# Fitting a nanobody to a DUF1414 domain protein

The site on this target, a DUF1414 domain-containing protein from Pseudoalteromonadaceae, posed a mixed chemical problem. A nanobody had to cover a helix bearing both nonpolar and acidic side chains while also accommodating an N-terminal loop with exposed backbone and a lysine. All structures and binding effects described here came from computer prediction, not from experiments.

Target: MPIISKYSNQEVEQIIAELLATLKKNNASAELSLMCLGNAASIIIKDNFPKQTREQIAESFSAALKDAAK

Starting nanobody: EVQLVESGGGLVQAGGSLRLSCAASGSIVLALDIGWYRQAPGKQRVVVASIFGGAVPTYSNSVKGRFTISRDNAKNTVYLQMNSLKPEDTAVYYCWLQKSFNTDYWGQGTQVTVSS

This is the structural model for those sequences.
Amino acid sequence: MPIISKYSNQEVEQIIAELLATLKKNNASAELSLMCLGNAASIIIKDNFPKQTREQIAESFSAALKDAAK
Amino acid sequence: EVQLVESGGGLVQAGGSLRLSCAASGSIVLALDIGWYRQAPGKQRVVVASIFGGAVPTYSNSVKGRFTISRDNAKNTVYLQMNSLKPEDTAVYYCWLQKSFNTDYWGQGTQVTVSS
Repeated sequence: MPIISKYSNQEVEQIIAELLATLKKNNASAELSLMCLGNAASIIIKDNFPKQTREQIAESFSAALKDAAK
Repeated sequence: EVQLVESGGGLVQAGGSLRLSCAASGSIVLALDIGWYRQAPGKQRVVVASIFGGAVPTYSNSVKGRFTISRDNAKNTVYLQMNSLKPEDTAVYYCWLQKSFNTDYWGQGTQVTVSS
């Protein structure tokens, strides 16, 4: 499991497990799962950050995802 | 691989100021998060300030209003301006960079000592 130094491993691992369990409960395909997670990330960015910061945040998030999925 | 080198620590009297610098060996433009932690004697390492997504500074409650984080992308450097220093700010200060969801880097730390 990836570890994010800013947060406890236990808290992060529990939240990830709950997210993945929700997708499994709904029998979401990999494609549907990524569609849902991408939309959720977009909503979080729009709801929590000033408009002028969103492009930079999205770029950093995308670079992080590309690196992690290798 | 990113190397982080802190500088600017030292001994200062309460009420004084210090500016910490952290030079990165590579580009910091796309870092997911970048900032400063500190570890006081006998305590856990805790976040002090960071810049999320290259744009959003955050601060712990204990330093809010007194410390200012900033970065210079052209120099690949992050700064922590520390004003109105108190003895409880005494700690080793570490630069930290989160490149990815599963990759981060730490500096070796710089000592800040605030005397009364």

Residues are numbered sequentially along each chain, not by an antibody scheme. Every substitution was in the binder, and each candidate was built on and compared with the running best.

## 1. F101→W

Binder F101, in CDR3, lay against target F61, A64 and L65. Tryptophan was predicted to stabilize the complex, and this candidate became the running best. W101 met the same residues, probably covering this nonpolar patch more fully with its larger ring. Binder A31 also gained a backbone hydrogen bond to target S60, although binder S100 lost one to target A64.

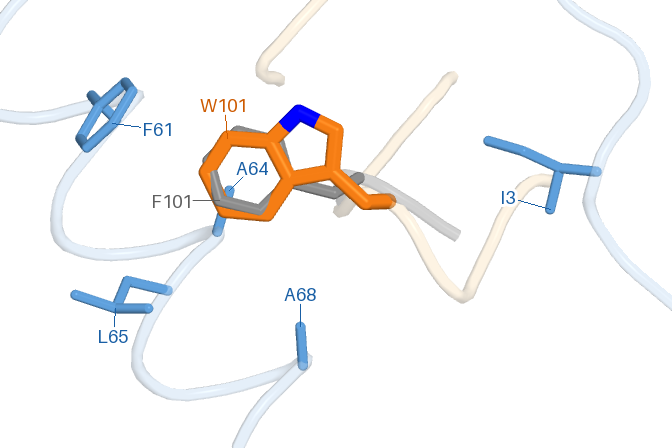
F101→W beside target F61, A64 and L65, with the old side chain gray, the new one orange and target residues blue. The close-ups each come from a single predicted structure, whose polar contacts are dashed; the description keeps to bonds found in a majority of the models.

## 2. L30→Y

In CDR1, L30 rested on target E59 and A63. Predicted stability was essentially unchanged with tyrosine, so the running best stood. Y30 kept E59 but left A63, suggesting that the ring offered no net advantage.

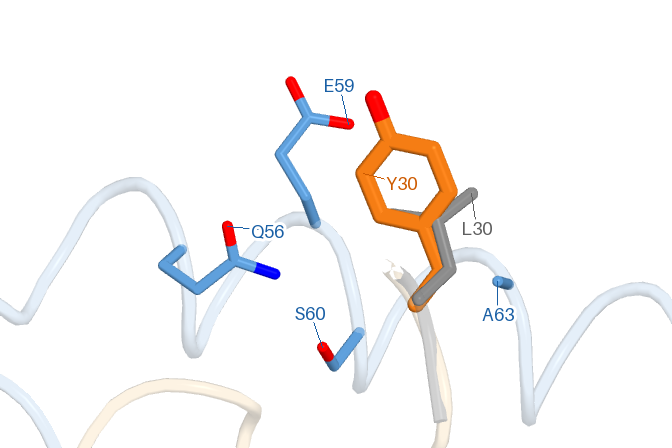
L30→Y near target E59 and A63.

## 3. S100→R

S100 in CDR3 touched target A64 and D67, hydrogen-bonding to the latter. Arginine was predicted to destabilize the complex severely. No reliable binding arrangement emerged. Although arginine can pair with aspartate, it may have been too long for a position so near the helix.

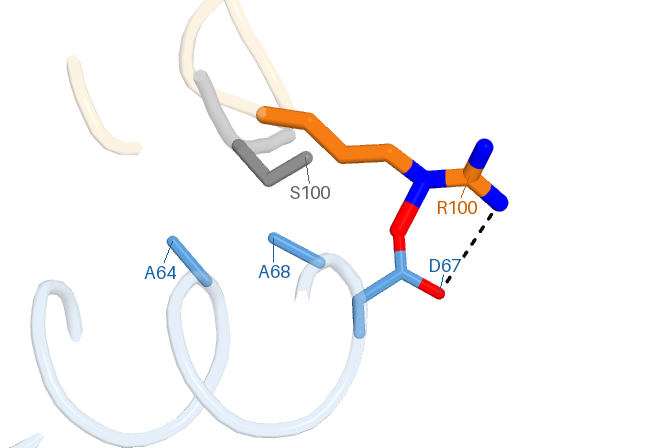
S100→R near target A64, D67 and A68.

## 4. L30→A, G53→A and S100→I

L30 contacted target E59 and A63, G53 in CDR2 grazed target Q56, I57 and S60, and S100 bonded to target D67. Together, the substitutions were predicted to destabilize the complex greatly. The binder shifted, bringing A30 to target D67, A53 to I57 and S60, and I100 to F61 and A64. Lost CDR1 backbone bonds to target Q56 and S60 may have outweighed this new packing.

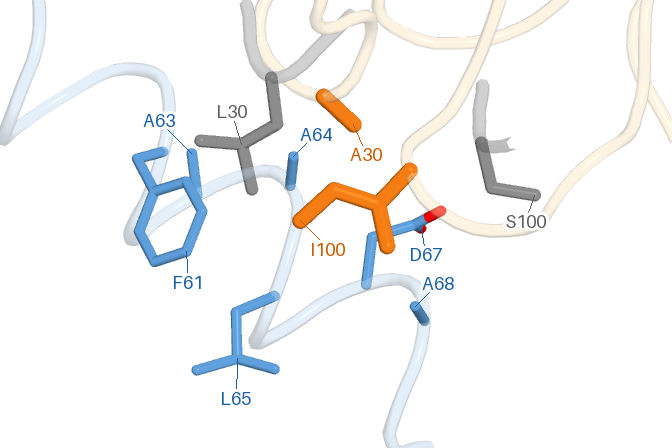
S100→I and L30→A near target F61, A64 and D67, with the old binder laid onto the new pose.

## 5. L32→V, G53→T and W96→Y

CDR1's L32 sat on target A64, G53 skimmed the helix, and CDR3's W96 brushed target I4. A large destabilization was predicted. Binder T53 reached target Q56, I57 and S60, but V32 and Y96 made only marginal contact, and binder A31 lost its bond to S60. CDR1 may have been loosened, though no single cause was isolated.

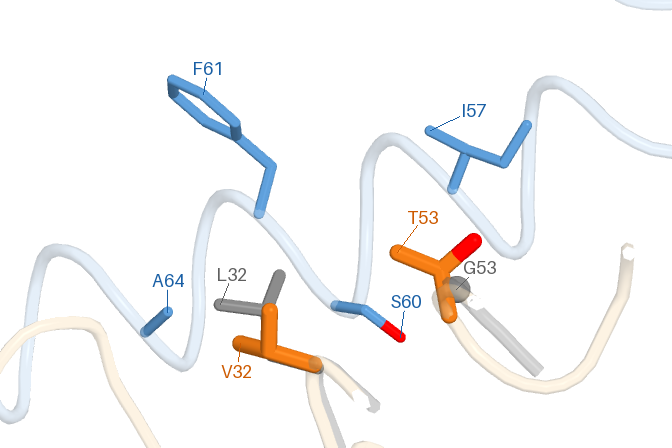
G53→T and L32→V near target I57, S60, F61 and A64.

## 6. S50→R, F52→I and G53→L

Within CDR2, S50 hydrogen-bonded to target K6, F52 leaned on target F49, and G53 lay close to the helix. This candidate was predicted to be far less stable and had no dependable pose. Arginine beside the positive K6 was one plausible culprit, but there were no contacts to confirm it.

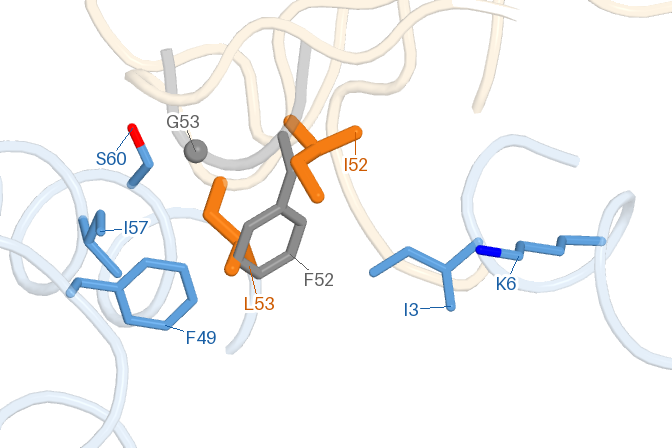
G53→L and F52→I near target K6, F49, I57 and S60.

## 7. A31→T, S100→T and D104→E

A31's backbone bonded to target S60, S100 bonded to target D67, and CDR3's D104 touched target I3. The combination was predicted to stabilize the complex greatly and became the running best.

T31 kept the S60 bond, while T100 touched D67 without hydrogen-bonding. E104 retained I3 and bonded to both the backbone and side chain of target S5. Binder L32 and F52 also settled onto target F61, although binder K99 lost its salt bridge to D67. Better anchoring of both loop and helix was a likely explanation, but this candidate alone could not apportion credit.

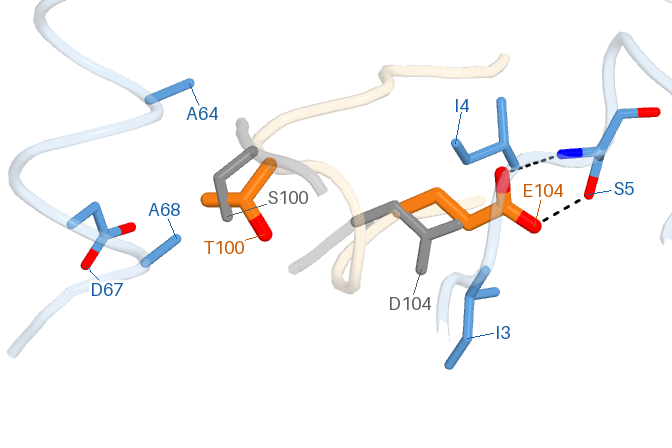
S100→T and D104→E near target I3, S5, A64 and D67.

## 8. E104→D

E104 touched target I3 and hydrogen-bonded to target S5. Restoring aspartate was predicted to destabilize the complex. D104 kept I3 but lost the S5 bonds, and binder Q98 released target I3 and I4. With charge unchanged, glutamate's extra methylene apparently supplied useful reach, explaining at least part of the preceding gain.

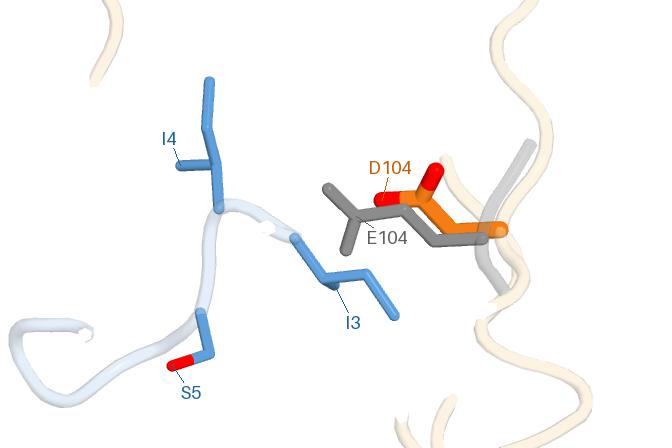
E104→D beside target I3, I4 and S5.

## 9. W96→Y

W96 now lay against target K6. With tyrosine, the predicted complex became less stable. Y96 scarcely reached K6, suggesting that the broader indole better supported the lysine's hydrocarbon stem. A new bond from binder framework Y37 to the target S5 backbone did not compensate.

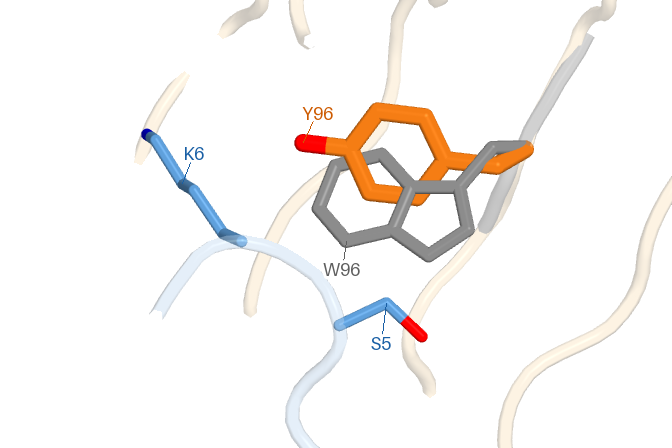
W96→Y beside target S5 and K6.

## 10. L30→F, F52→I and G53→L

L30 covered target E59, S60 and A63, F52 contacted target F49 and F61, and G53's backbone bonded to S60. These substitutions were predicted to destabilize the complex. F30 traded A63 for target Q56, and L53 met target I57, S60 and F61, but I52 lost both aromatic partners. Binder T31 and L32 also lost helix contacts, so the new packing seemed to come at its neighbors' expense.

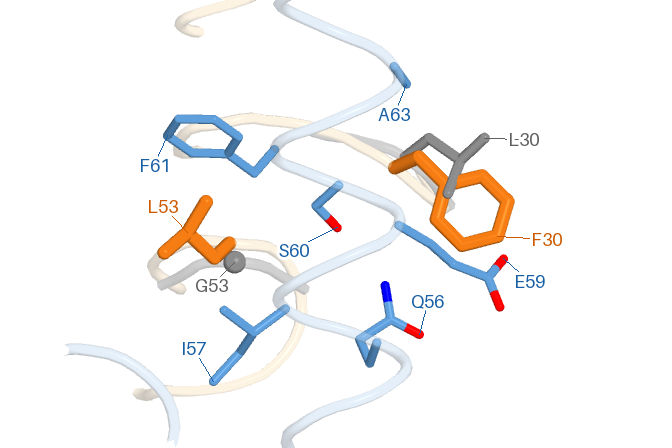
L30→F and G53→L near target Q56, I57, E59, S60 and F61.

## 11. V29→Y, K99→H and N102→I

V29 in CDR1 made a backbone bond to target Q56. In CDR3, K99 grazed target A64 and D67, and N102 grazed the N-terminus. The prediction was a sharp loss of stability. Y29 added hydrogen bonds to target Q56 and E59, while H99 and I102 remained peripheral. Binder Q98 and W101 both left target I4, perhaps reflecting a disturbed CDR3.

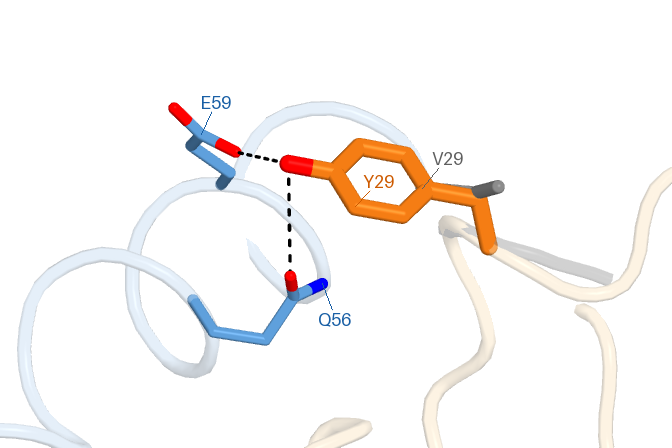
V29→Y beside target Q56 and E59.

## 12. L32→T, A55→M and N102→S

L32 rested on target F61 and A64, CDR2's A55 on target T53 and Q56, and N102 hovered by the N-terminus. Strong destabilization was predicted. M55 found no new partners, S102 stayed marginal, and T32 lost F61. Binder L30 and F52 also shed helix contacts, consistent with weaker nonpolar coverage, though not attributable to one substitution.

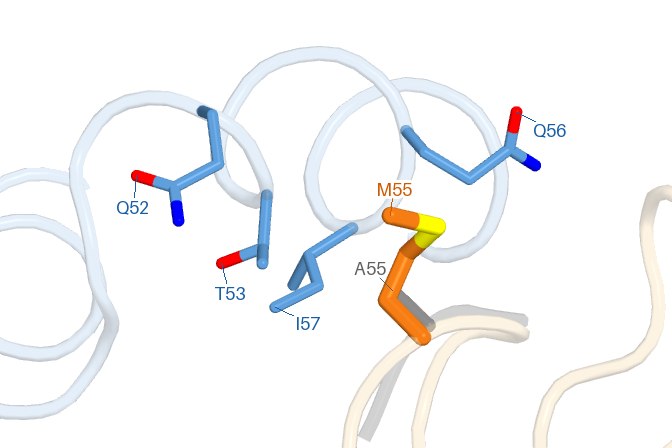
A55→M near target T53, Q56 and I57.

## 13. G53→F

G53 bonded to target S60 through its backbone. Phenylalanine was predicted to destabilize the complex substantially. F53 kept that bond and packed against target I57, S60 and F61, but binder L32 and F52 lost F61, and L30 lost S60. The ring probably crowded out its neighbors.

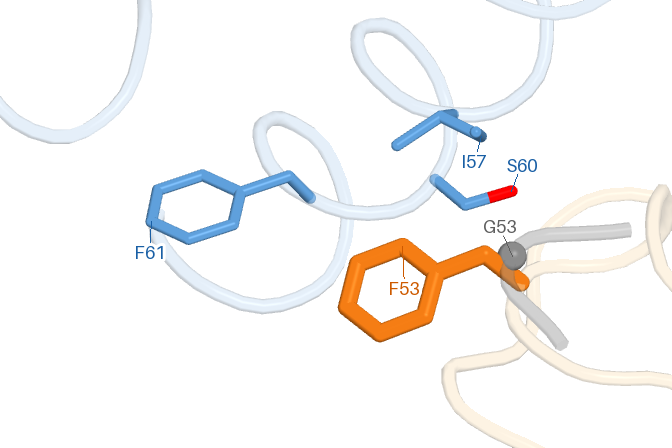
G53→F beside target I57, S60 and F61.

## 14. L32→K, S50→Y and W101→Y

L32 touched target F61 and A64, and S50 bonded to target K6. W101 by now spanned target I4, F61, A64, L65 and A68, with a backbone bond to I3. The complex was predicted to be heavily destabilized, and no trustworthy pose was found. Charge on the nonpolar patch, crowding at K6 or the smaller ring could each have contributed.

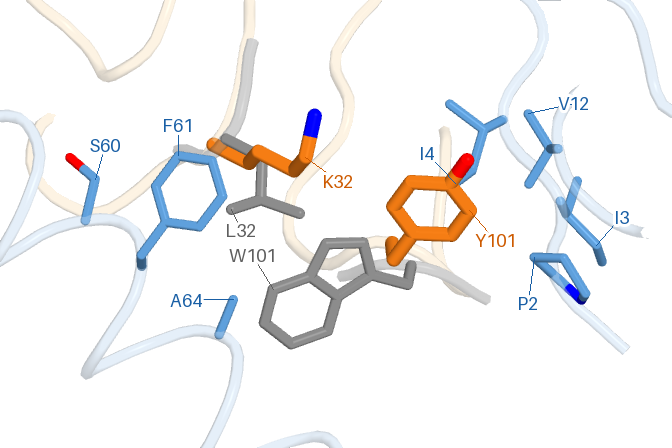
W101→Y and L32→K near target I4, F61 and A64, with the variant laid onto the earlier design's pose.

## 15. G53→L

Glycine's contact was again its backbone bond to target S60. Leucine alone was predicted to destabilize the complex. L53 kept the bond and met target I57, S60 and F61, but binder T31 lost its own S60 bond, and L32 and F52 left F61. Crowding again seemed likely, perhaps eased by a side chain more flexible than phenylalanine.

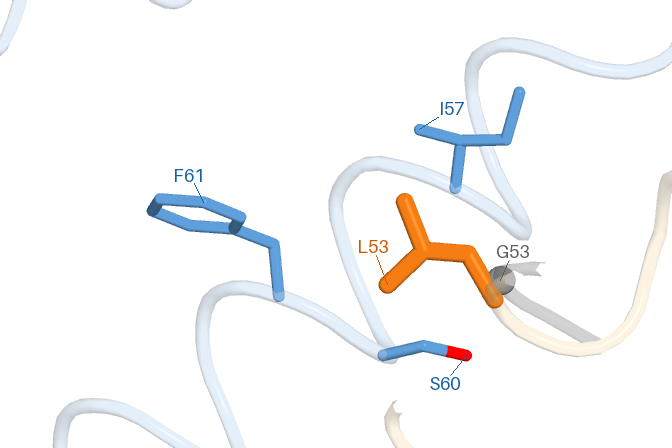
G53→L beside target I57, S60 and F61.

## 16. V29→I, L30→G and G54→R

V29 bonded to target Q56, L30 covered target E59, S60 and A63, and CDR2's G54 skimmed Q56 and S60. Predicted stability fell steeply. R54 formed a salt bridge with E59, but I29 held no lasting contact, G30 hardly reached A63, and binder G53 lost its S60 bond. The ion pair apparently could not replace a close fit along the helix.

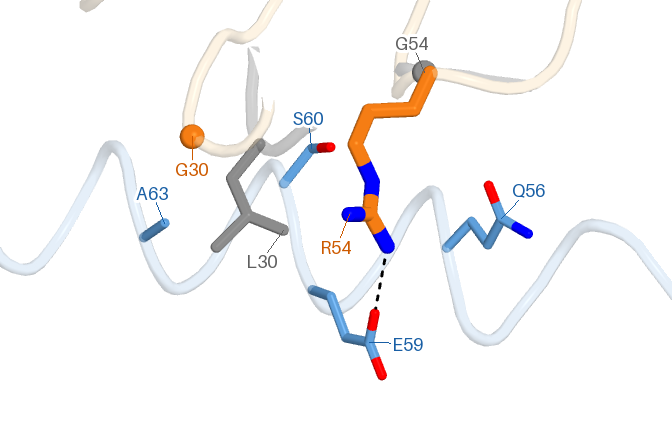
L30→G and G54→R near target Q56, E59, S60 and A63.

## 17. E104→L

E104 bonded to target S5 and touched target I3. Leucine was predicted to destabilize the complex markedly. L104 retained I3 but could not hydrogen-bond through its side chain. Binder Y37 and Q98 also lost their bonds to the backbone of target K6 and I3, respectively, suggesting that glutamate helped hold the whole loop in place.

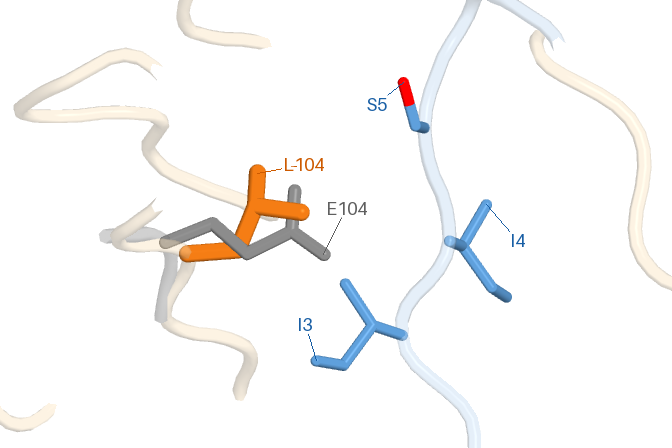
E104→L beside target I3, I4 and S5.

## 18. K99→L, T100→D and W101→L

K99 lay at the interface's edge, T100 touched target D67, and W101 bridged the target's loop and helix. A major destabilization was predicted. L99 stayed peripheral, D100 placed negative charge beside D67, and L101 kept the backbone bond to target I3 but lost the nonpolar packing. Repulsion and lost coverage probably both mattered.

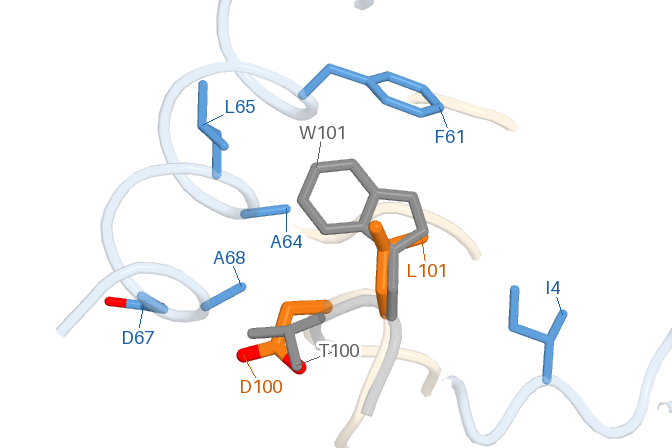
W101→L and T100→D near target I4, F61, A64, L65 and D67.

## 19. G53→I

G53 approached target S60 closely enough for a backbone bond. Isoleucine was predicted to destabilize the complex severely. I53 touched target Q56 and S60 without that bond, while binder V29 and T31 lost their backbone bonds and L32 left target F61. Branching next to the backbone may have made crowding harder to relieve than with leucine.

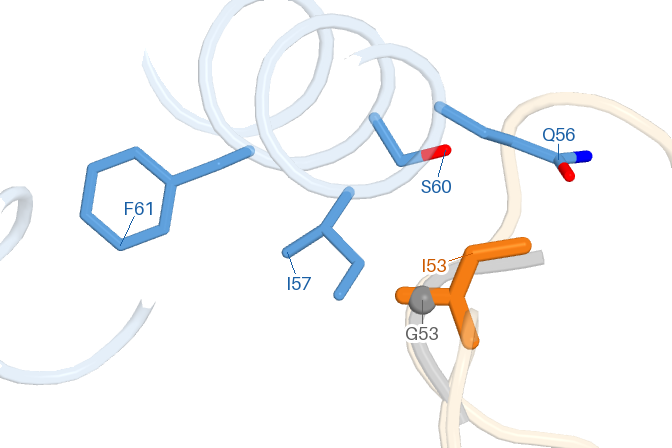
G53→I near target Q56, I57, S60 and F61.

## What this target wanted from a binder

Candidate 7 was the overall best, carrying A31→T, S100→T, F101→W and D104→E. It was predicted to form a far more stable complex than the starting nanobody, with a confidently modelled interface.

Final nanobody: EVQLVESGGGLVQAGGSLRLSCAASGSIVLTLDIGWYRQAPGKQRVVVASIFGGAVPTYSNSVKGRFTISRDNAKNTVYLQMNSLKPEDTAVYYCWLQKTWNTEYWGQGTQVTVSS

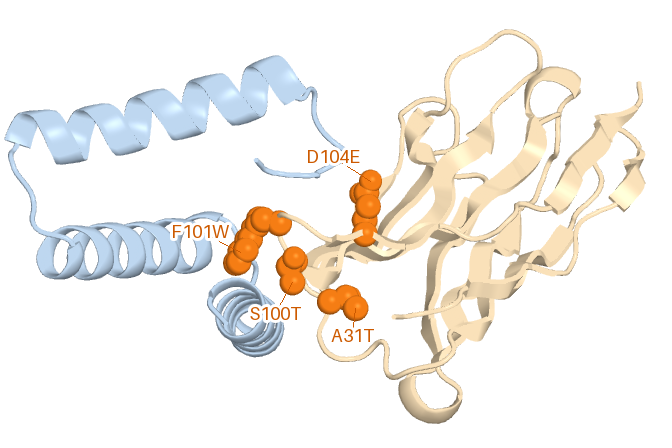
The final complex, with the target pale blue, the binder pale orange and side chains that differ from the start as orange spheres.

On the helix, the predictions favored tryptophan at binder position 101 over target F61, A64, L65 and A68, flanked by nonpolar L32 and aromatic F52, which also met target F49. Binder V29, T31 and G53 supplied backbone bonds to target Q56 and S60. Glycine fared best at 53, and a small, neutral residue appeared to suit position 100, although the threonines at 31 and 100 were never tested alone.

On the N-terminal loop, the predictions favored glutamate at binder position 104, long and polar enough to bond to target S5, and tryptophan at 96 against target K6. That lysine also had a salt bridge with binder D33 and hydrogen bonds with Y37 and S50, while binder Q98 held target I3 and I4.

The predictions argued against bulk at binder position 53, arginine at 100, tyrosine at 96, and a shorter or nonpolar residue at 104. More tentatively, they disfavored shrinking L32 or W101, placing an acid beside target D67, and adding contacts that displaced existing backbone hydrogen bonds.